# Antibody swaps against a Sphingomonas DUF433 protein

The target is a DUF433 domain-containing protein from Sphingomonas, and the sequence used may be a single domain of it.

Target sequence: MTAPDRTPWDGIIVTDPDVCFGKVRIAGTRMYVDHLLEFIEYGGSIDSYLADYSHITRAQLQAALGFTRDLVAAKRNKLKGELRHG

The site combined loops spanning Pro17 to Tyr32, a helical face bearing His35, Glu38, Phe39, Glu41 and Tyr42, and a patch from Asp52 to His55. The binder was an antibody Fv.

Starting design: VH: QVQLQESGPGLVKPSETLSLTCTVSGGSIFFHYWSWVRQPPGKGLEWIGYIQSPRSSGYNPSLKSRLTISVDMSKSQFSLTLSSATAADTAVYYCARDIPSQNTAAFAYWGQGTLVTVSS VL: DIVMTQSPLSLPVTPGEPASISCRSSQSLLLDDDIYLLAWYLQKPGQSPQLLIYLASNRASGVPDRFSGSGSGTDFTLKISRVEAEDVGVYYCMQDLQDSYTFGQGTRLEIK

Binder residues carry H: or L: for the heavy or light chain, numbered sequentially along each, while target residues have no prefix. All structures and outcomes here were predicted by computer, and none was measured. Each design was built on the running best and compared with it.

## CDR-H2 and CDR-L1

H:S56Y/L:L31H replaced a serine that hydrogen-bonded to Glu38 and a leucine resting against Gly28 and Thr29. Predicted binding was far down on the starting design. No reliable pose emerged, so the new contacts were unknown. Either ring may have been hard to accommodate.

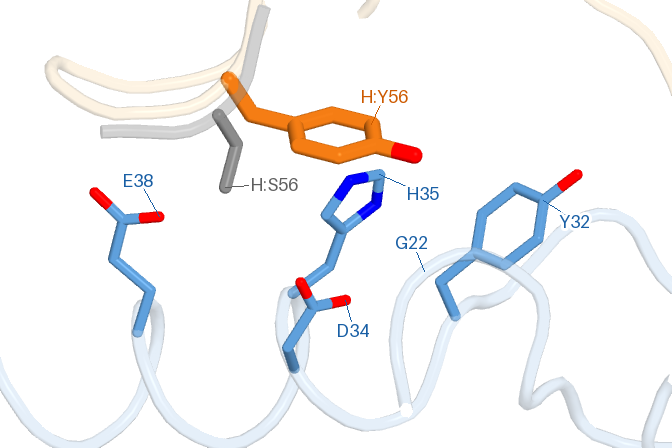
H:S56Y near Tyr32, Asp34, His35 and Glu38, with the old side chain gray, the new one orange and target residues blue. Each close-up shows one of several predicted models, with close polar atoms joined by dashes; only those that persist from model to model count as bonds in the text.

H:S56A/L:L31V changed the same Glu38-bonding serine and the same leucine beside Gly28 and Thr29. With these swaps, predicted affinity fell steeply, again without a trustworthy pose. Larger and smaller replacements had both fared poorly, suggesting that at least one position needed its original shape or chemistry.

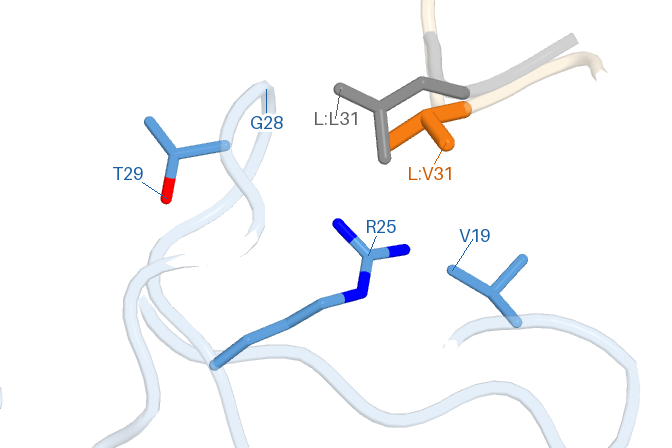
L:L31V near Val19, Arg25, Gly28 and Thr29.

## CDR-H2 and CDR-H3

H:S53Y/H:N103D replaced another serine bonded to Glu38, and an asparagine that lay against Thr29 and hydrogen-bonded to His55 and the Gly28 backbone. Computed affinity turned out lower. H:Tyr53 made only a backbone hydrogen bond to His35, H:Asp103 kept only the Thr29 packing, and H:Phe31 lost contact with Glu38 and Tyr42. Aspartate cannot donate hydrogen bonds as asparagine does, though the tyrosine's bulk could equally have been responsible.

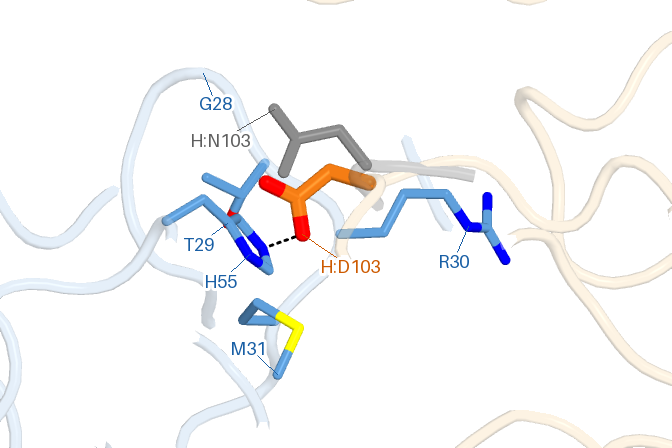
H:N103D near Gly28, Thr29, Arg30 and His55.

H:Y50Q/H:N103L exchanged a tyrosine hydrogen-bonded to Lys23, along with the asparagine beside Gly28, Thr29 and His55. The predicted outcome was no real change in binding. H:Gln50 made no lasting contact, while H:Leu103 packed against Thr29 and His55, and H:Gln102 picked up Arg30, Tyr49 and Tyr53. The original hydrogen bonds thus seemed replaceable, perhaps because the new contacts compensated.

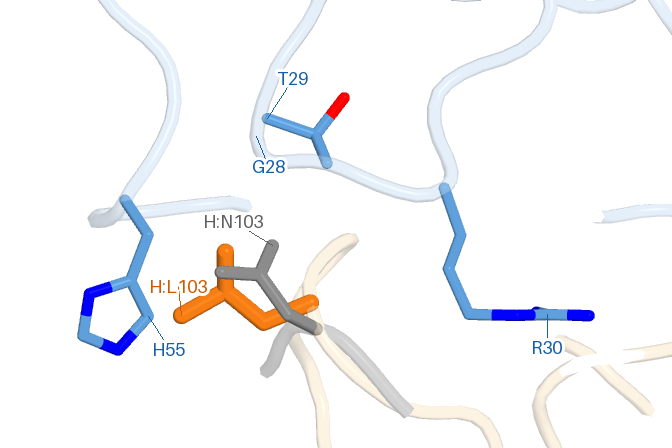
H:N103L near Gly28, Thr29, Arg30 and His55.

H:T104F enlarged a threonine that only grazed Arg30. The model suggested that this variant bound about equally well. The ring settled against Arg30, but H:Tyr33, H:Ser56 and H:Asn103 gave up hydrogen bonds, which may have cancelled any benefit.

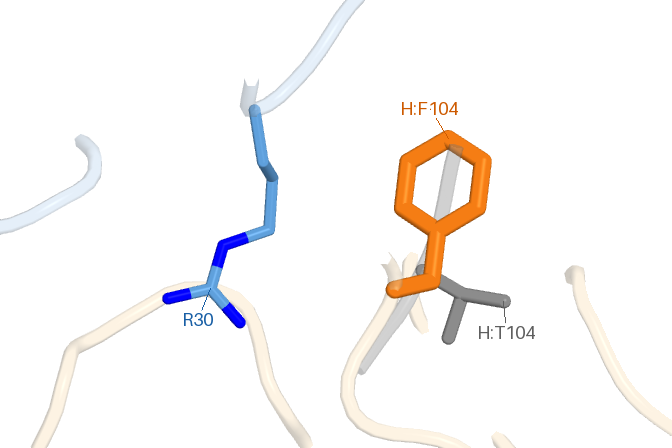
H:T104F beside Arg30.

H:R55Y/H:N103D replaced an arginine that had a salt bridge with Glu41 and a backbone hydrogen bond to Glu38, plus the asparagine bonded to Gly28 and His55. Predicted binding was down on the running best, and the pose was uncertain. Both swaps made the binder more negative, plausibly a poor match for a site containing Glu38, Glu41 and Asp52.

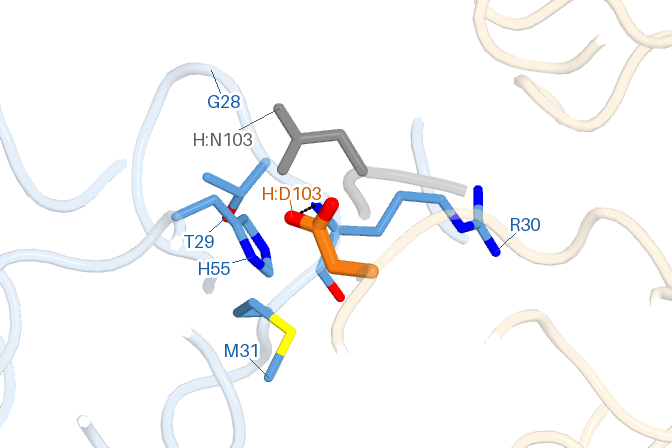
H:N103D near Gly28, Thr29, Met31 and His55.

## CDR-H1 and its partners across the site

H:F31M/H:S101A changed a phenylalanine lying against His35, Glu38, Phe39 and Tyr42, and a serine hydrogen-bonded to the Asp52 backbone. Predicted affinity rose, and this design became the running best. H:Met31 kept Phe39 and the backbone hydrogen bond to Tyr53, while packing against Tyr49, Asp52 and Tyr53. H:Ala101 only skimmed the surface, and H:Tyr33 gained packing on Arg30 and Tyr32. Flexible methionine may have fitted among the aromatic rings more easily, but neither swap was tested alone.

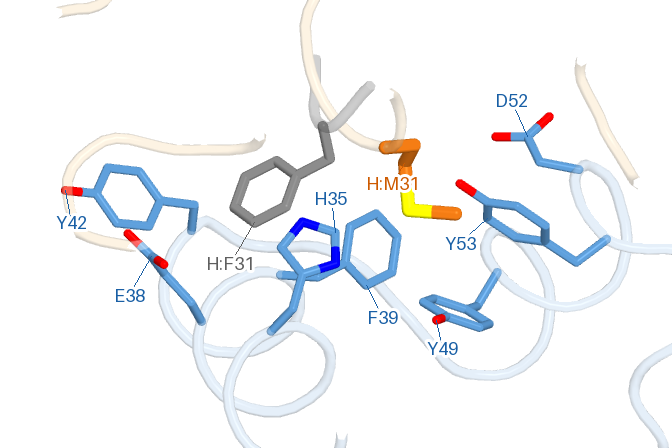
H:F31M among His35, Phe39, Tyr42, Tyr49, Asp52 and Tyr53.

H:M31V/L:I35V shortened that methionine, seated among Phe39, Tyr49, Asp52 and Tyr53, and an isoleucine that brushed Gly28. Modelled affinity turned out much lower. H:Val31 no longer reached Tyr49, L:Val35 had no lasting contact, and the hydrogen bonds from H:Ser56 to Glu38 and L:Gln98 to Cys20 disappeared. A short, branched side chain may have filled the space at H:31 less well, although the light-chain swap could have contributed.

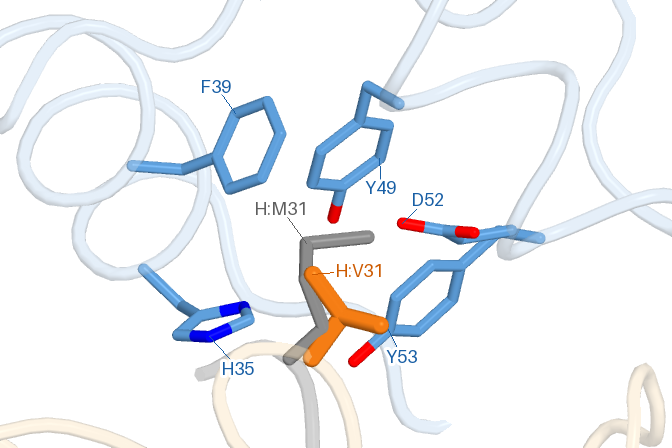
H:M31V near Phe39, Tyr49, Asp52 and Tyr53.

H:Y33L/L:Q98H replaced a tyrosine that packed and hydrogen-bonded with Arg30 and Tyr32, and a glutamine bonded to the backbone of Asp18, Cys20 and Phe21. This variant was predicted to bind worse. H:Leu33 lost steady contact, and L:His98 retained only the Asp18 bond. Leucine lacks tyrosine's hydroxyl and reach, while a rigid imidazole probably could not follow the loop backbone as the amide had.

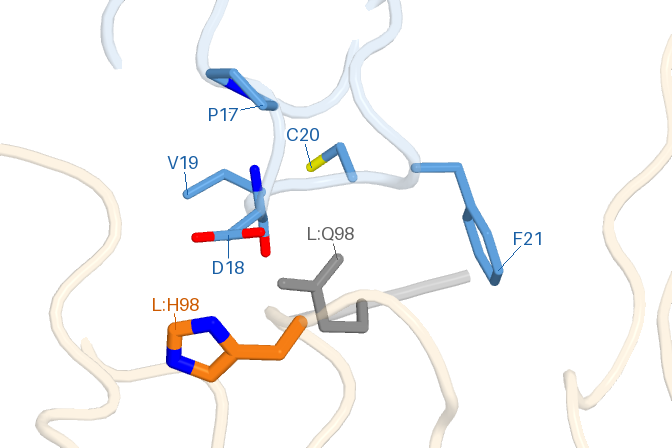
L:Q98H beside Asp18, Val19, Cys20 and Phe21.

H:H32K exchanged a histidine that had only slight contact with Tyr53. Predicted binding was flat against the running best. The lysine formed a salt bridge with Asp52, but H:Met31 shifted from Tyr53 toward Glu38 and H:Tyr33 lost contacts with Arg30. Exposed salt bridges often yield little after the cost of shedding water, which may have applied here.

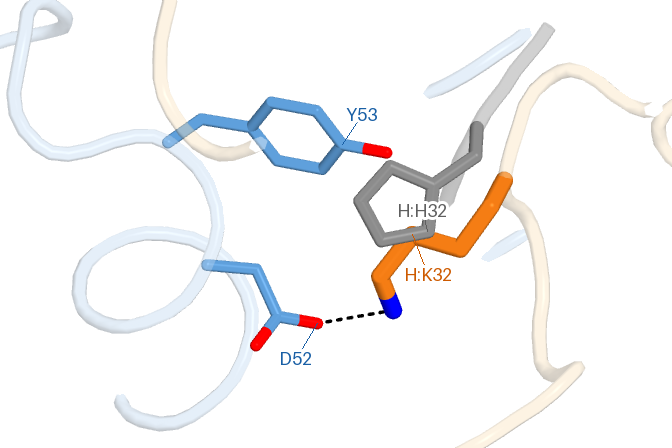
H:H32K beside Asp52 and Tyr53.

## Around Glu41, Arg25 and Arg30

H:R55N/L:D32N neutralized the arginine paired with Glu41 and an aspartate that paired with Arg25 and hydrogen-bonded to the Gly28 backbone. Predicted affinity fell sharply, and no dependable pose was found. Asparagine can form hydrogen bonds but not salt bridges, so charge pairing probably mattered at one or both positions.

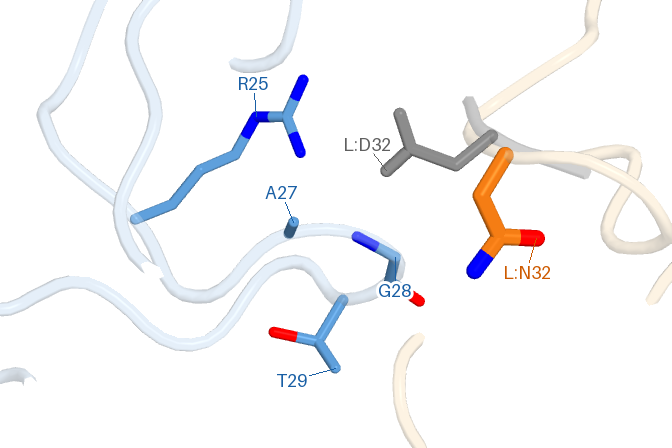
L:D32N near Arg25, Ala27, Gly28 and Thr29.

H:A105K lengthened an alanine that just reached Arg30. Computed affinity turned out higher, and the swap was carried into the running best. The lysine packed against Arg30 despite their like charges. H:Tyr33 moved from Arg30 and Tyr32 to a hydrogen bond with His35, while H:Phe30 gained Gly44 and H:Met31 gained Ser48. The local contacts did not readily explain the gain, which may have come from this wider reseating.

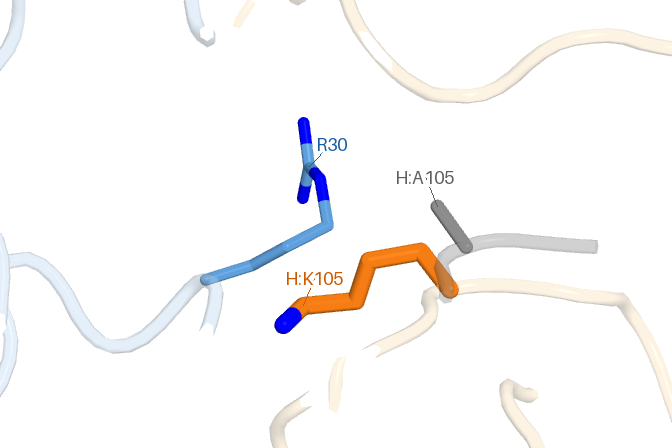
H:A105K beside Arg30.

## The Glu38 helix and the Phe21 loop

H:Y33G/H:S56R replaced the tyrosine now bonded to His35, and the serine that lay against His35 and bonded to Glu38. The predicted outcome was a large loss of binding. H:Gly33 made no steady contact. H:Arg56 formed salt bridges with Asp34 and Glu38 but sat near the like charge of Lys23, and H:Met31 lost Ser48, Tyr49 and Asp52. The new salt bridges apparently could not offset the missing ring, the repulsion or the rearrangement.

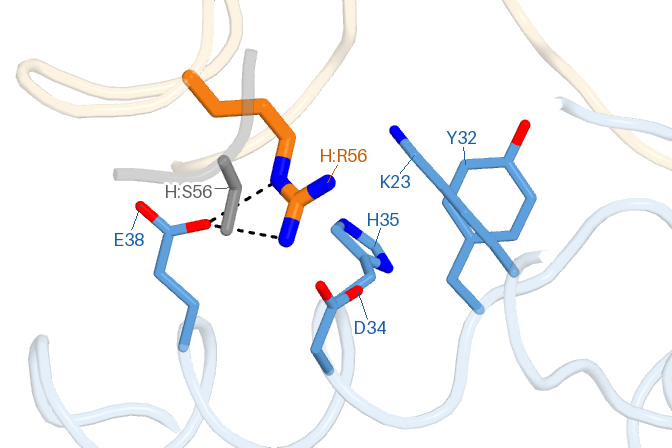
H:S56R near Lys23, Asp34, His35 and Glu38.

H:S56A/L:L97N changed that serine beside His35 and Glu38, and a leucine that packed against Val19 with a backbone hydrogen bond to Cys20. The variant was predicted to bind far worse and had no convincing pose. Losing the hydroxyl or putting a polar amide against Val19 could each have hurt. Every H:Ser56 replacement had accompanied a large predicted loss, though always alongside another swap.

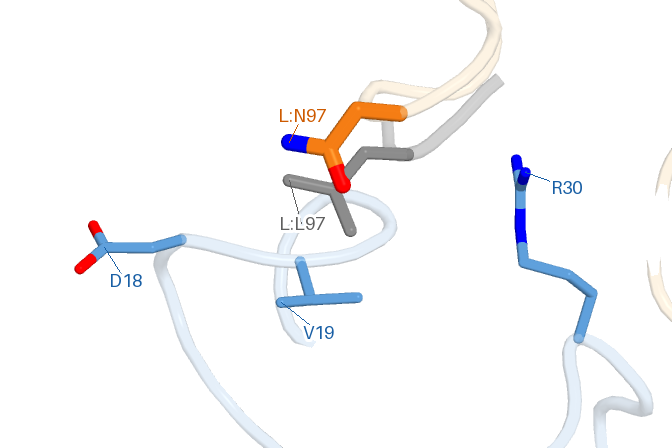
L:L97N near Asp18, Val19 and Arg30.

H:R55K/H:A101M replaced the arginine, now salt-bridged to Glu38 and Glu41, and an alanine lightly touching Tyr53, Ser54 and His55. Predicted binding was far down on the running best. H:Lys55 kept its packing and backbone bond with Glu38 but formed no salt bridge, while H:Met101 gained packing and a backbone bond with Asp52. Positive charge alone seemed insufficient, perhaps because arginine's longer, forked end was needed, though methionine's bulk could also have been at fault.

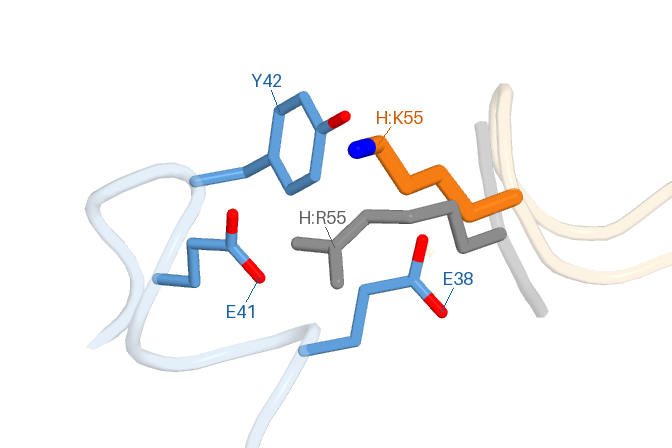
H:R55K near Glu38, Glu41 and Tyr42.

L:Q98Y exchanged the glutamine that lay against Phe21 and bonded to the Asp18, Cys20 and Phe21 backbone. Predicted affinity fell heavily, leaving no reliable pose. This single swap isolated the position's importance. Taken with the histidine design, it suggested that the loop suited a slim, flexible amide better than a ring.

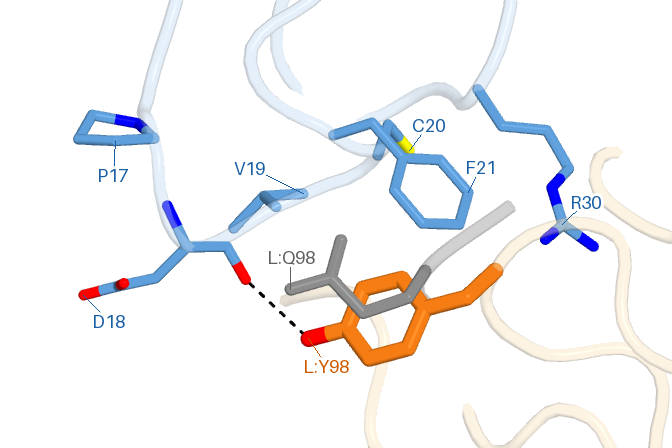
L:Q98Y near Pro17, Asp18, Cys20 and Phe21.

H:Q52Y/H:Q102L replaced two glutamines. The first bonded to the His35 backbone, and the second bonded to Arg30 and Tyr49 while packing against the target's Met31, Tyr49 and Tyr53. Computed affinity turned out higher, making this the running best. H:Tyr52 kept the hydrogen bond and added packing on His35, while H:Leu102 had no lasting contact. H:Met31 moved from Ser48, Tyr49 and Asp52 to Glu38 and Tyr42, and H:Arg55 gained a hydrogen bond to Tyr42. A closer fit to the helix was a plausible cause, but the swaps' separate contributions were unknown.

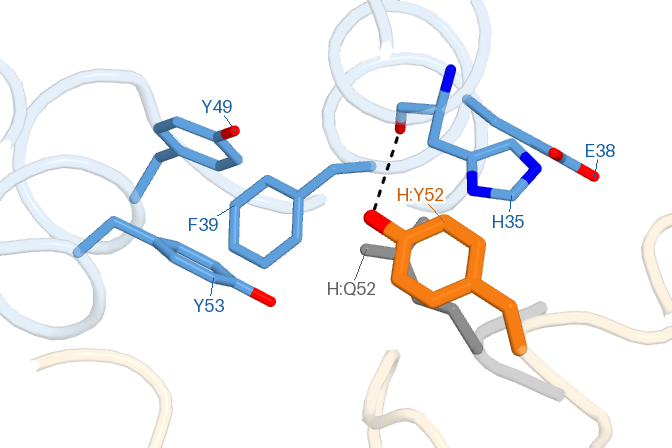
H:Q52Y near His35, Glu38, Phe39 and Tyr53.

## The whole interface

The best design overall carried H:F31M/H:Q52Y/H:S101A/H:Q102L/H:A105K, with the light chain unchanged. It was predicted to bind far better than the start, with a confidently modelled interface.

Final design: VH: QVQLQESGPGLVKPSETLSLTCTVSGGSIFMHYWSWVRQPPGKGLEWIGYIYSPRSSGYNPSLKSRLTISVDMSKSQFSLTLSSATAADTAVYYCARDIPALNTKAFAYWGQGTLVTVSS VL: DIVMTQSPLSLPVTPGEPASISCRSSQSLLLDDDIYLLAWYLQKPGQSPQLLIYLASNRASGVPDRFSGSGSGTDFTLKISRVEAEDVGVYYCMQDLQDSYTFGQGTRLEIK

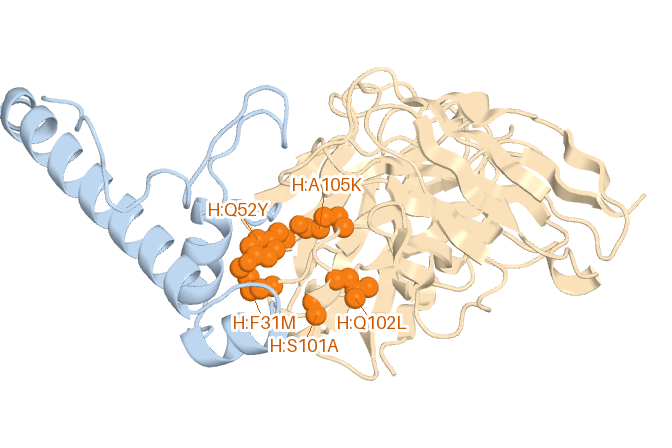
The final complex, with the target pale blue, the binder pale orange and side chains that differ from the start as orange spheres.

## What the target wants

On the target's loops, the predictions favored glutamine at L:98, bonding to the backbone of Asp18, Cys20 and Phe21. The best design also retained leucines at L:97 against Val19 and L:31 against Gly28 and Thr29, and aspartates at L:32 and L:99 paired with Arg25 and Arg30. L:99 was never varied.

On the helix, they favored arginine at H:55 for Glu41, small hydroxyl side chains at H:53 and H:56 for Glu38, tyrosines at H:33 and H:52 against His35, and a long, flexible hydrophobic residue at H:31 beside Phe39. These preferences came from paired swaps and remained tentative. Lysine at H:105, alongside Arg30, was the only predicted gain traced to a single swap.

The predictions argued against rings at L:98 and, less directly, against aspartate at H:103, valine at H:31, or giving up H:Tyr33, H:Arg55 or H:Ser56. H:32, H:50 and H:104 tolerated the swaps tried. An added salt bridge or packing contact was not enough by itself to raise predicted affinity, so each is best judged with the contacts it displaces.